Scientist: An isoleucine on a target strand offers its backbone to a 68-residue minibinder. The target is the CMP/dCMP-type deaminase domain of riboflavin biosynthesis protein RibD from Aquifex aeolicus.

Target: EIDKNYMKLALSLAKKRKGYTHPNPTVGAVVVKEGKIVGLGYHEKAGKPHAEVMALGQAGEKAKGATLYVTLEPCTHFGRTPPCTDAIIRSGIKRVVVATLDPNPLMSGKGVEKLRNAGIEVD

Starting binder: MIELRMKRLSRRVIRKIKGNRSKAFINREHNFLMVVFHETIMGTEDKRLRRRLKRLKRRTAREIDRLQ

A model of the two together, with the target as the first chain:
């Protein structure tokens, strides 16, 4: 129930960008600690920081022990940017709630598995 | 002017919290304000203004934390 409300916010962040001709972001992220939003993020396009990284950067030390809500499974390998799973692990996040697994069948579930192997609760 | 509008909103939220220190109310007002800040910052093209808004957001969040 509470997870649904924060996930709705993350989805909203992924969908909304007005005032420019840019496409809407496809990934949104919210970091919550003790009932407070401490980070908000979205991914605008390739090459830009991922939503998770933006949200974790805003949260800073408050990410430790927090819950991360993210609309798409965090990535596990280097592309144009470092893997989001590494950033999540380093931040001290306790729990991650994922709305959608990576649709790429070669990658699907890999992010969730990596986070769980690092001791993070994933729902 | 967007910065002044955000300053006024932040002051209003702080006053409300000072009048009702329950954890649930503080969290609700904090979360509302953080979302409004986020959307305002994302809609601001001017780098200097965006930095000022981010600074105001951080200062306000710290002030709210001190009221708990």
């Amino acid at each position: 129930e509470i997870d649904k409300n924060y996930m709705k916010l993350a989805l909203s962040l992924a969908k909304k960008r007005k005032g420019y001709t840019h496409p809407n972001p496809t990934v949104g992220a919210v970091v919550v600690k003790e009932g407070k939003i401490v980070g908000l993020g979205y991914h605008e396009k390739a090459g830009k920081p991922h939503a998770e990284v933006m949200a974790l950067g805003q949260a800073g030390e408050k990410a430790k022990g927090a819950t991360l809500y993210v609309t798409l499974e965090p990535c596990t390998h280097f592309g144009r940017t470092p893997p989001c799973t590494d950033a999540i692990i380093r931040s001290g996040i306790k729990r991650v709630v994922v709305a959608t697994l990576d649709p790429n069948p070669l990658m699907s579930g890999k992010g969730v598995e990596k986070l769980r192997n690092a001791g993070i609760e994933v729902d | 002017m967007i910065e002044l509008r955000m300053k006024r909103l932040s002051r209003r939220v702080i006053r409300k919290i000072k009048g009702n220190r329950s954890k649930a109310f503080i969290n609700r007002e904090h979360n509302f304000l953080m979302v409004v800040f986020h959307e305002t910052i994302m809609g601001t093209e001017d780098k200097r203004l965006r930095r000022r808004l981010k600074r105001l957001k951080r200062r306000t969040a710290r002030e709210i934390d001190r009221l708990q």

Colleague: Every structure and binding effect here is computed, not measured. Each variant is compared with the reference, the best design so far.

Scientist: Binder N31, on helix 2, hydrogen-bonds to the backbone of target G35 and I37. Binder Q68 hydrogen-bonds to target K36, while E45 has no steady contact. Are N31Q, E45V and Q68E together expected to enhance or reduce affinity?

Colleague: Expected to reduce it greatly. No reliable pose emerges, and no single replacement can be blamed.

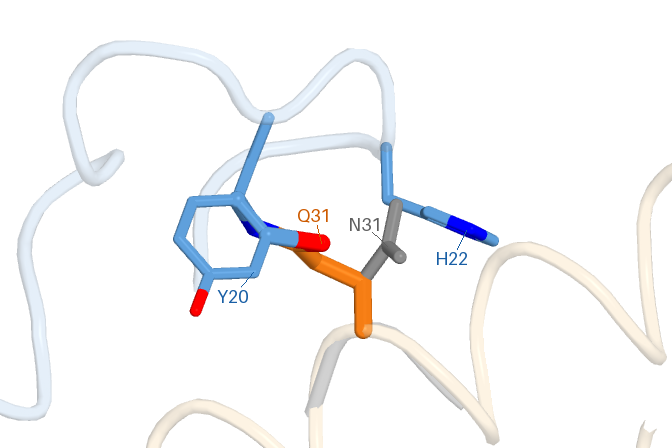
N31Q near target Y20 and H22, binders overlaid on the new pose, with the old side chain gray, the new orange and target residues blue. Dashes in these pictures mark polar contacts in a single prediction; the text follows the consensus of the predictions, so the two can differ.

Scientist: Binder H30 touches target K36 and bonds to I37's backbone; binder M42 lies against target Y42. Is binding diminished with H30Q, N31W and M42W?

Colleague: Yes, predicted binding collapses, leaving the placement uncertain. Tryptophan may be too bulky at binder position 31, though it isn't tested alone.

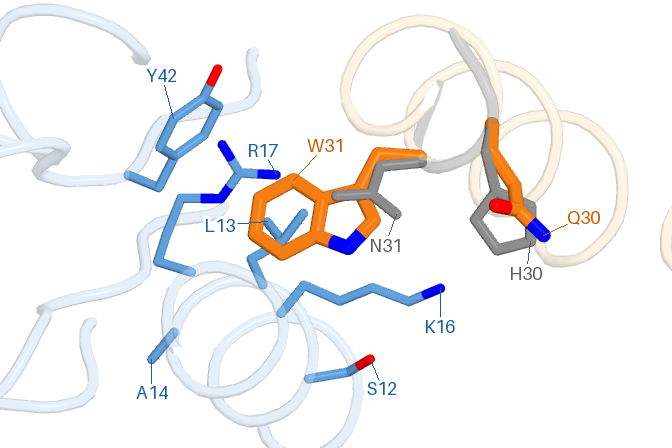
N31W and H30Q near target L13, K16, R17 and Y42, binders overlaid.

Scientist: Binder I64 grazes target K36. Rank N31W, M42E and I64D together against the reference.

Colleague: The reference is predicted to bind far more strongly. The variant docks unconvincingly, perhaps for want of N31's hydrogen bonds.

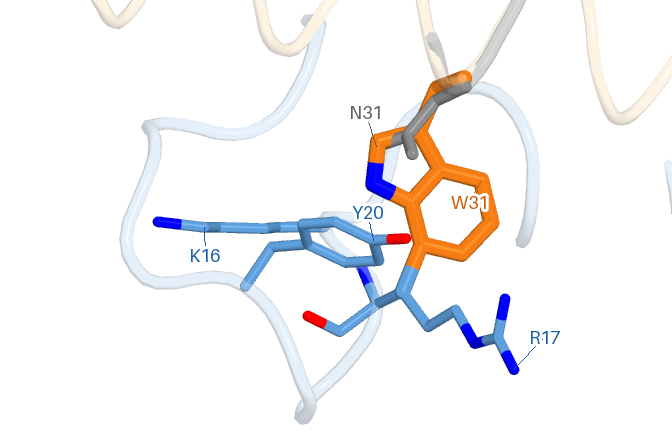
N31W near target K16, R17 and Y20, binders overlaid.

Scientist: Binder D65, on helix 3, forms salt bridges with target K36 and K62. What verdict would you give D65Y?

Colleague: Unfavourable; modelled binding drops sharply, with no dependable pose. Neutral tyrosine presumably cannot replace a negative charge between two lysines.

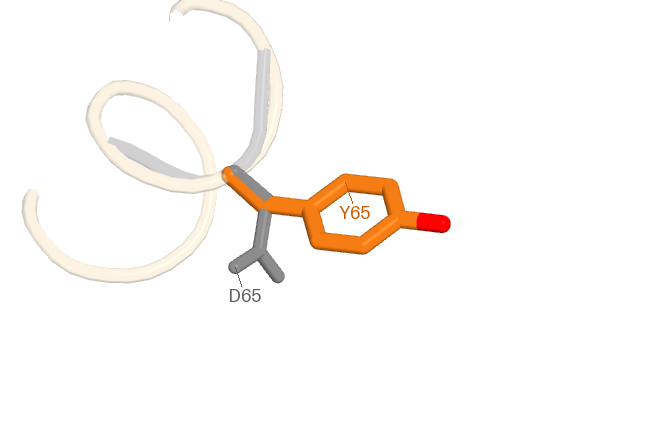
D65Y, with no target residue close enough to draw.

Scientist: Binder N27, on helix 2, bonds to target E34's backbone and touches G35. True or false: N27T would cost binding.

Colleague: True, a large loss is predicted, and the pose becomes uncertain. Threonine may be too short for that bond, and its branching suits helices poorly.

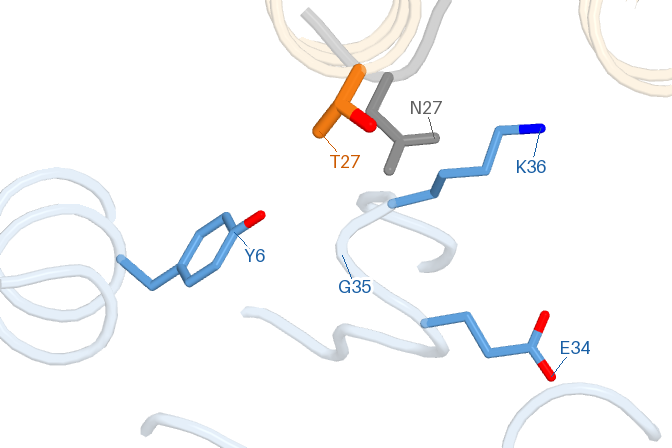
N27T with target Y6, E34, G35 and K36.

Scientist: Could you say whether N31D with M42E is favourable? They replace the binder's contacts with target G35 to I37 and Y42.

Colleague: No, it is computed to be very unfavourable, without a credible pose. Aspartate resembles asparagine but lacks its hydrogen-bond donor, a plausible cause. The starting design remains the reference.

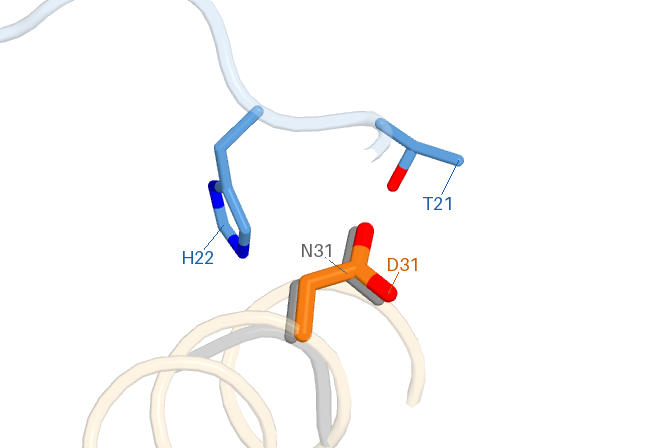
N31D near target T21 and H22, binders overlaid.

Scientist: Binder H38, on helix 2, rests on target L40, and M42 on target Y42. Is H38F with M42E expected to enhance or reduce affinity?

Colleague: Expected to enhance it, and both carry forward. F38 contacts target L13, L40, G41, Y42, M54 and Q58, while E42 keeps touching target Y42 and adds a hydrogen bond to it. Phenylalanine probably suits this largely hydrophobic patch, but either replacement could contribute.

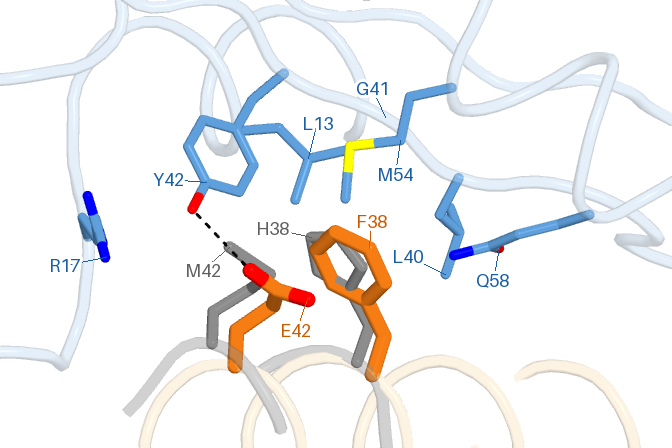
H38F and M42E with target L13, L40, Y42, M54 and Q58.

Scientist: Binder E29, E45 and A61 make no lasting target contact. Is binding diminished with E29Q, E45K and A61V?

Colleague: No, predicted binding is enhanced, and all three are kept. V61, on helix 3, brushes target K62, and binder M34 now meets target I37. These small changes don't clearly explain the gain.

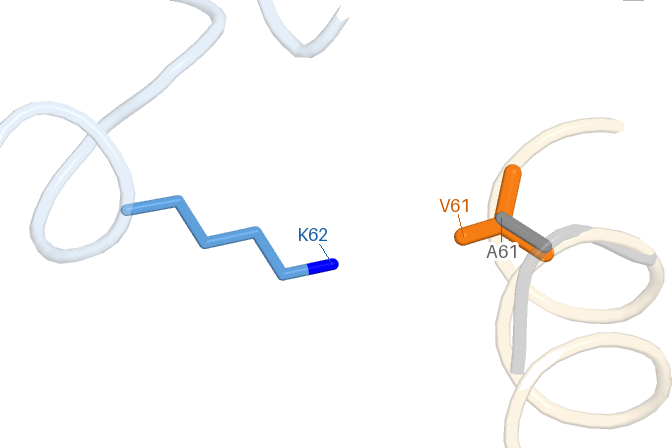
A61V with target K62.

Scientist: Binder K54, on helix 3, has no steady target partner. Which binds more strongly, K54R or the reference?

Colleague: Neither; they look equivalent in the prediction. Arginine keeps the charge and likewise finds no partner. K54 stays.

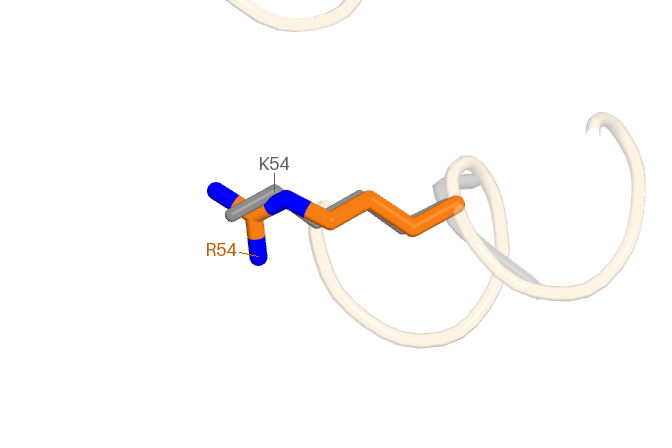
K54R, with no target residue close enough to draw.

Scientist: Binder M34, on helix 2, lies against target I37 and V38. Your verdict on M34F?

Colleague: Favourable; predicted binding goes up, making this the reference. F34 spans target I37, V38, G39 and L40. Its flat ring probably covers the strand better, where glycine leaves room.

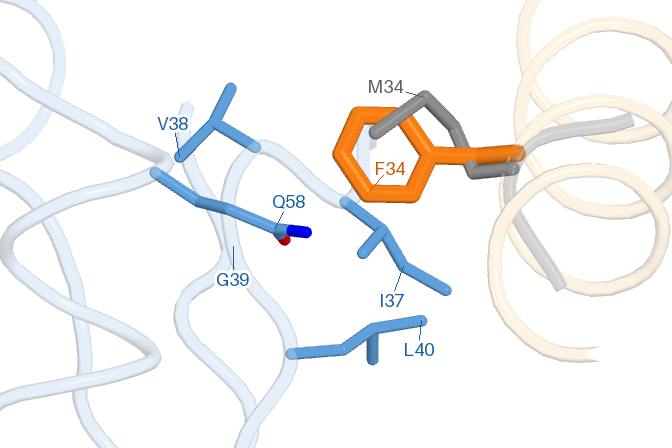
M34F with target I37 to L40 and Q58.

Scientist: Binder F34 covers that stretch, and N27 bonds to target E34's backbone. True or false: N27Y with F34Y would cost binding.

Colleague: True, the modelled loss is large. Y34 adds hydrogen bonds to target Q58 and V38's backbone, but Y27 loses the bond to E34. Binder E39's salt bridge with target K16 also goes, as does Q68's bond to target K36. Added hydrogen bonds may not repay those losses or the cost of burying a hydroxyl.

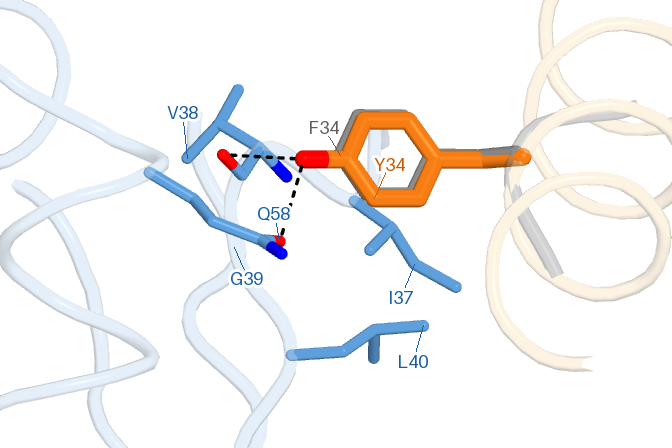
F34Y with target I37 to L40 and Q58.

Scientist: Binder V36 has no steady contact, F34 covers the strand, and D65 bridges two target lysines. Are F34M, V36Q and D65E together favourable?

Colleague: No, they are predicted to be unfavourable. M34 touches only target I37, and E65 pairs only with target K62. Binder E39 switches from target K16 to R17. Lost coverage or the lost K36 bridge may outweigh gains elsewhere, including binder N27's new bond to K36.

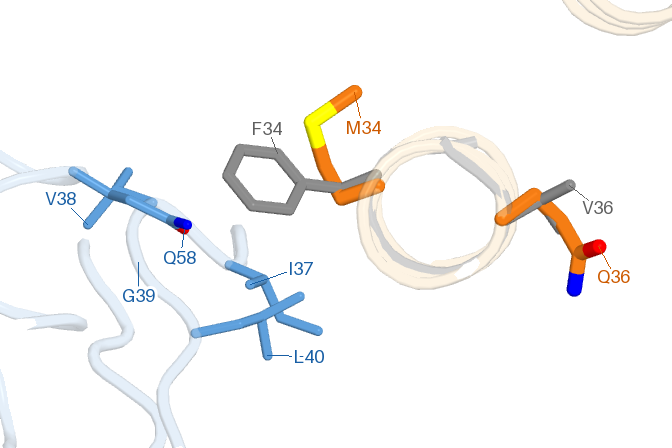
F34M and V36Q with target I37 to L40 and Q58.

Scientist: In the reference, binder N31 bonds to target Y6 as well as the backbone, and E39 pairs with target K16. Is N31I with E39Y expected to enhance or reduce affinity?

Colleague: Expected to reduce it greatly, with no trustworthy pose. Both replacements remove groups that made polar contacts, so either could be responsible.

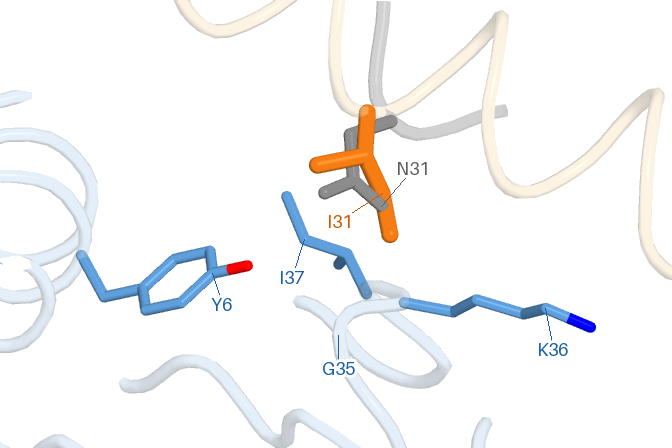
N31I with target Y6, G35, K36 and I37.

Scientist: Binder L4, on helix 1, lacks steady contact, and V61 grazes target K62. Is binding diminished with L4K and V61M?

Colleague: Yes, predicted binding is diminished. Neither new residue holds the target. Binder E39 gains a backbone hydrogen bond with target Y20, but binder N27 and Q68 lose their hydrogen bonds. The effect may be indirect, through altered helix packing.

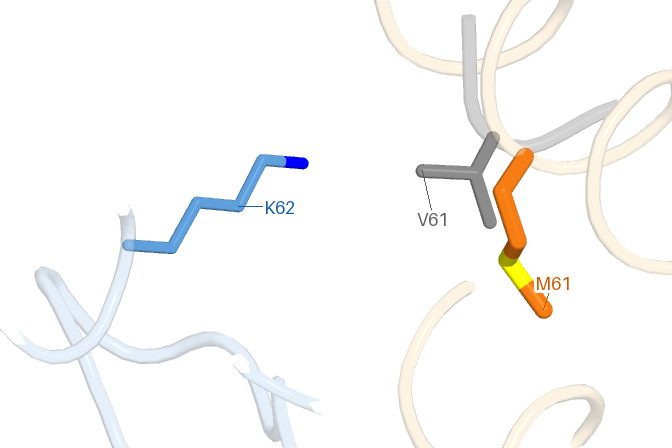
V61M with target K62.

Scientist: Rank N31I alone, replacing the binder's link to target Y6, G35 and I37, against the reference.

Colleague: The reference is predicted to be far stronger, and the variant has no convincing placement. Isoleucine's side chain cannot hydrogen-bond. Together with the glutamine, tryptophan and aspartate variants, this suggests the position needs both asparagine's size and its amide.

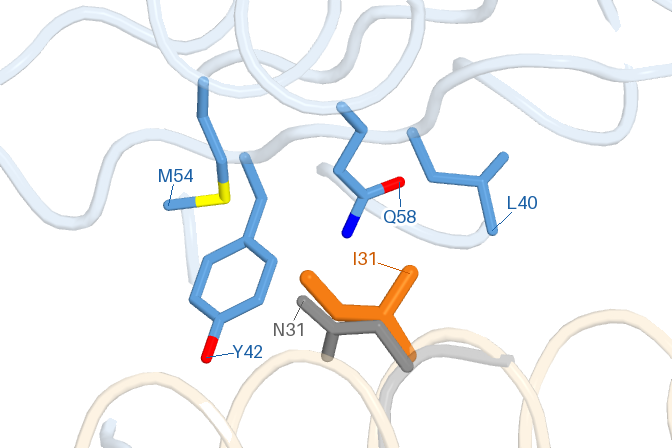
N31I near target L40, Y42, M54 and Q58, binders overlaid.

Scientist: Which design is best overall?

Colleague: The one carrying E29Q, M34F, H38F, M42E, E45K and A61V. It is predicted to bind far better than the start, with a confidently modelled interface.

Final binder: MIELRMKRLSRRVIRKIKGNRSKAFINRQHNFLFVVFFETIEGTKDKRLRRRLKRLKRRTVREIDRLQ

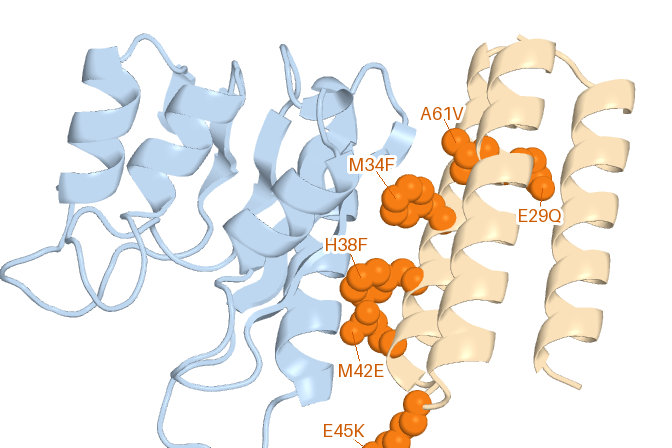
The final complex, target pale blue and binder pale orange, with side chains that differ from the start as orange spheres.

Scientist: What does this target want from a binder?

Colleague: The predictions favour a helix lying along the target strand. At one end, binder N27, H30 and N31 hydrogen-bond to the backbone of target E34, G35 and I37. Hydrophobic side chains follow: F34 over the strand, V35 against target L9, and F38 in the patch around target L40. Acidic binder residues complete the interface, with E39 meeting target K16, E42 meeting target Y42, and D65 between target K36 and K62.

They argue against replacing either asparagine, giving up phenylalanine at binder position 34, or removing the charge at 65. Replacements with little target contact also deserve care, since they may shift the bonds that hold the interface.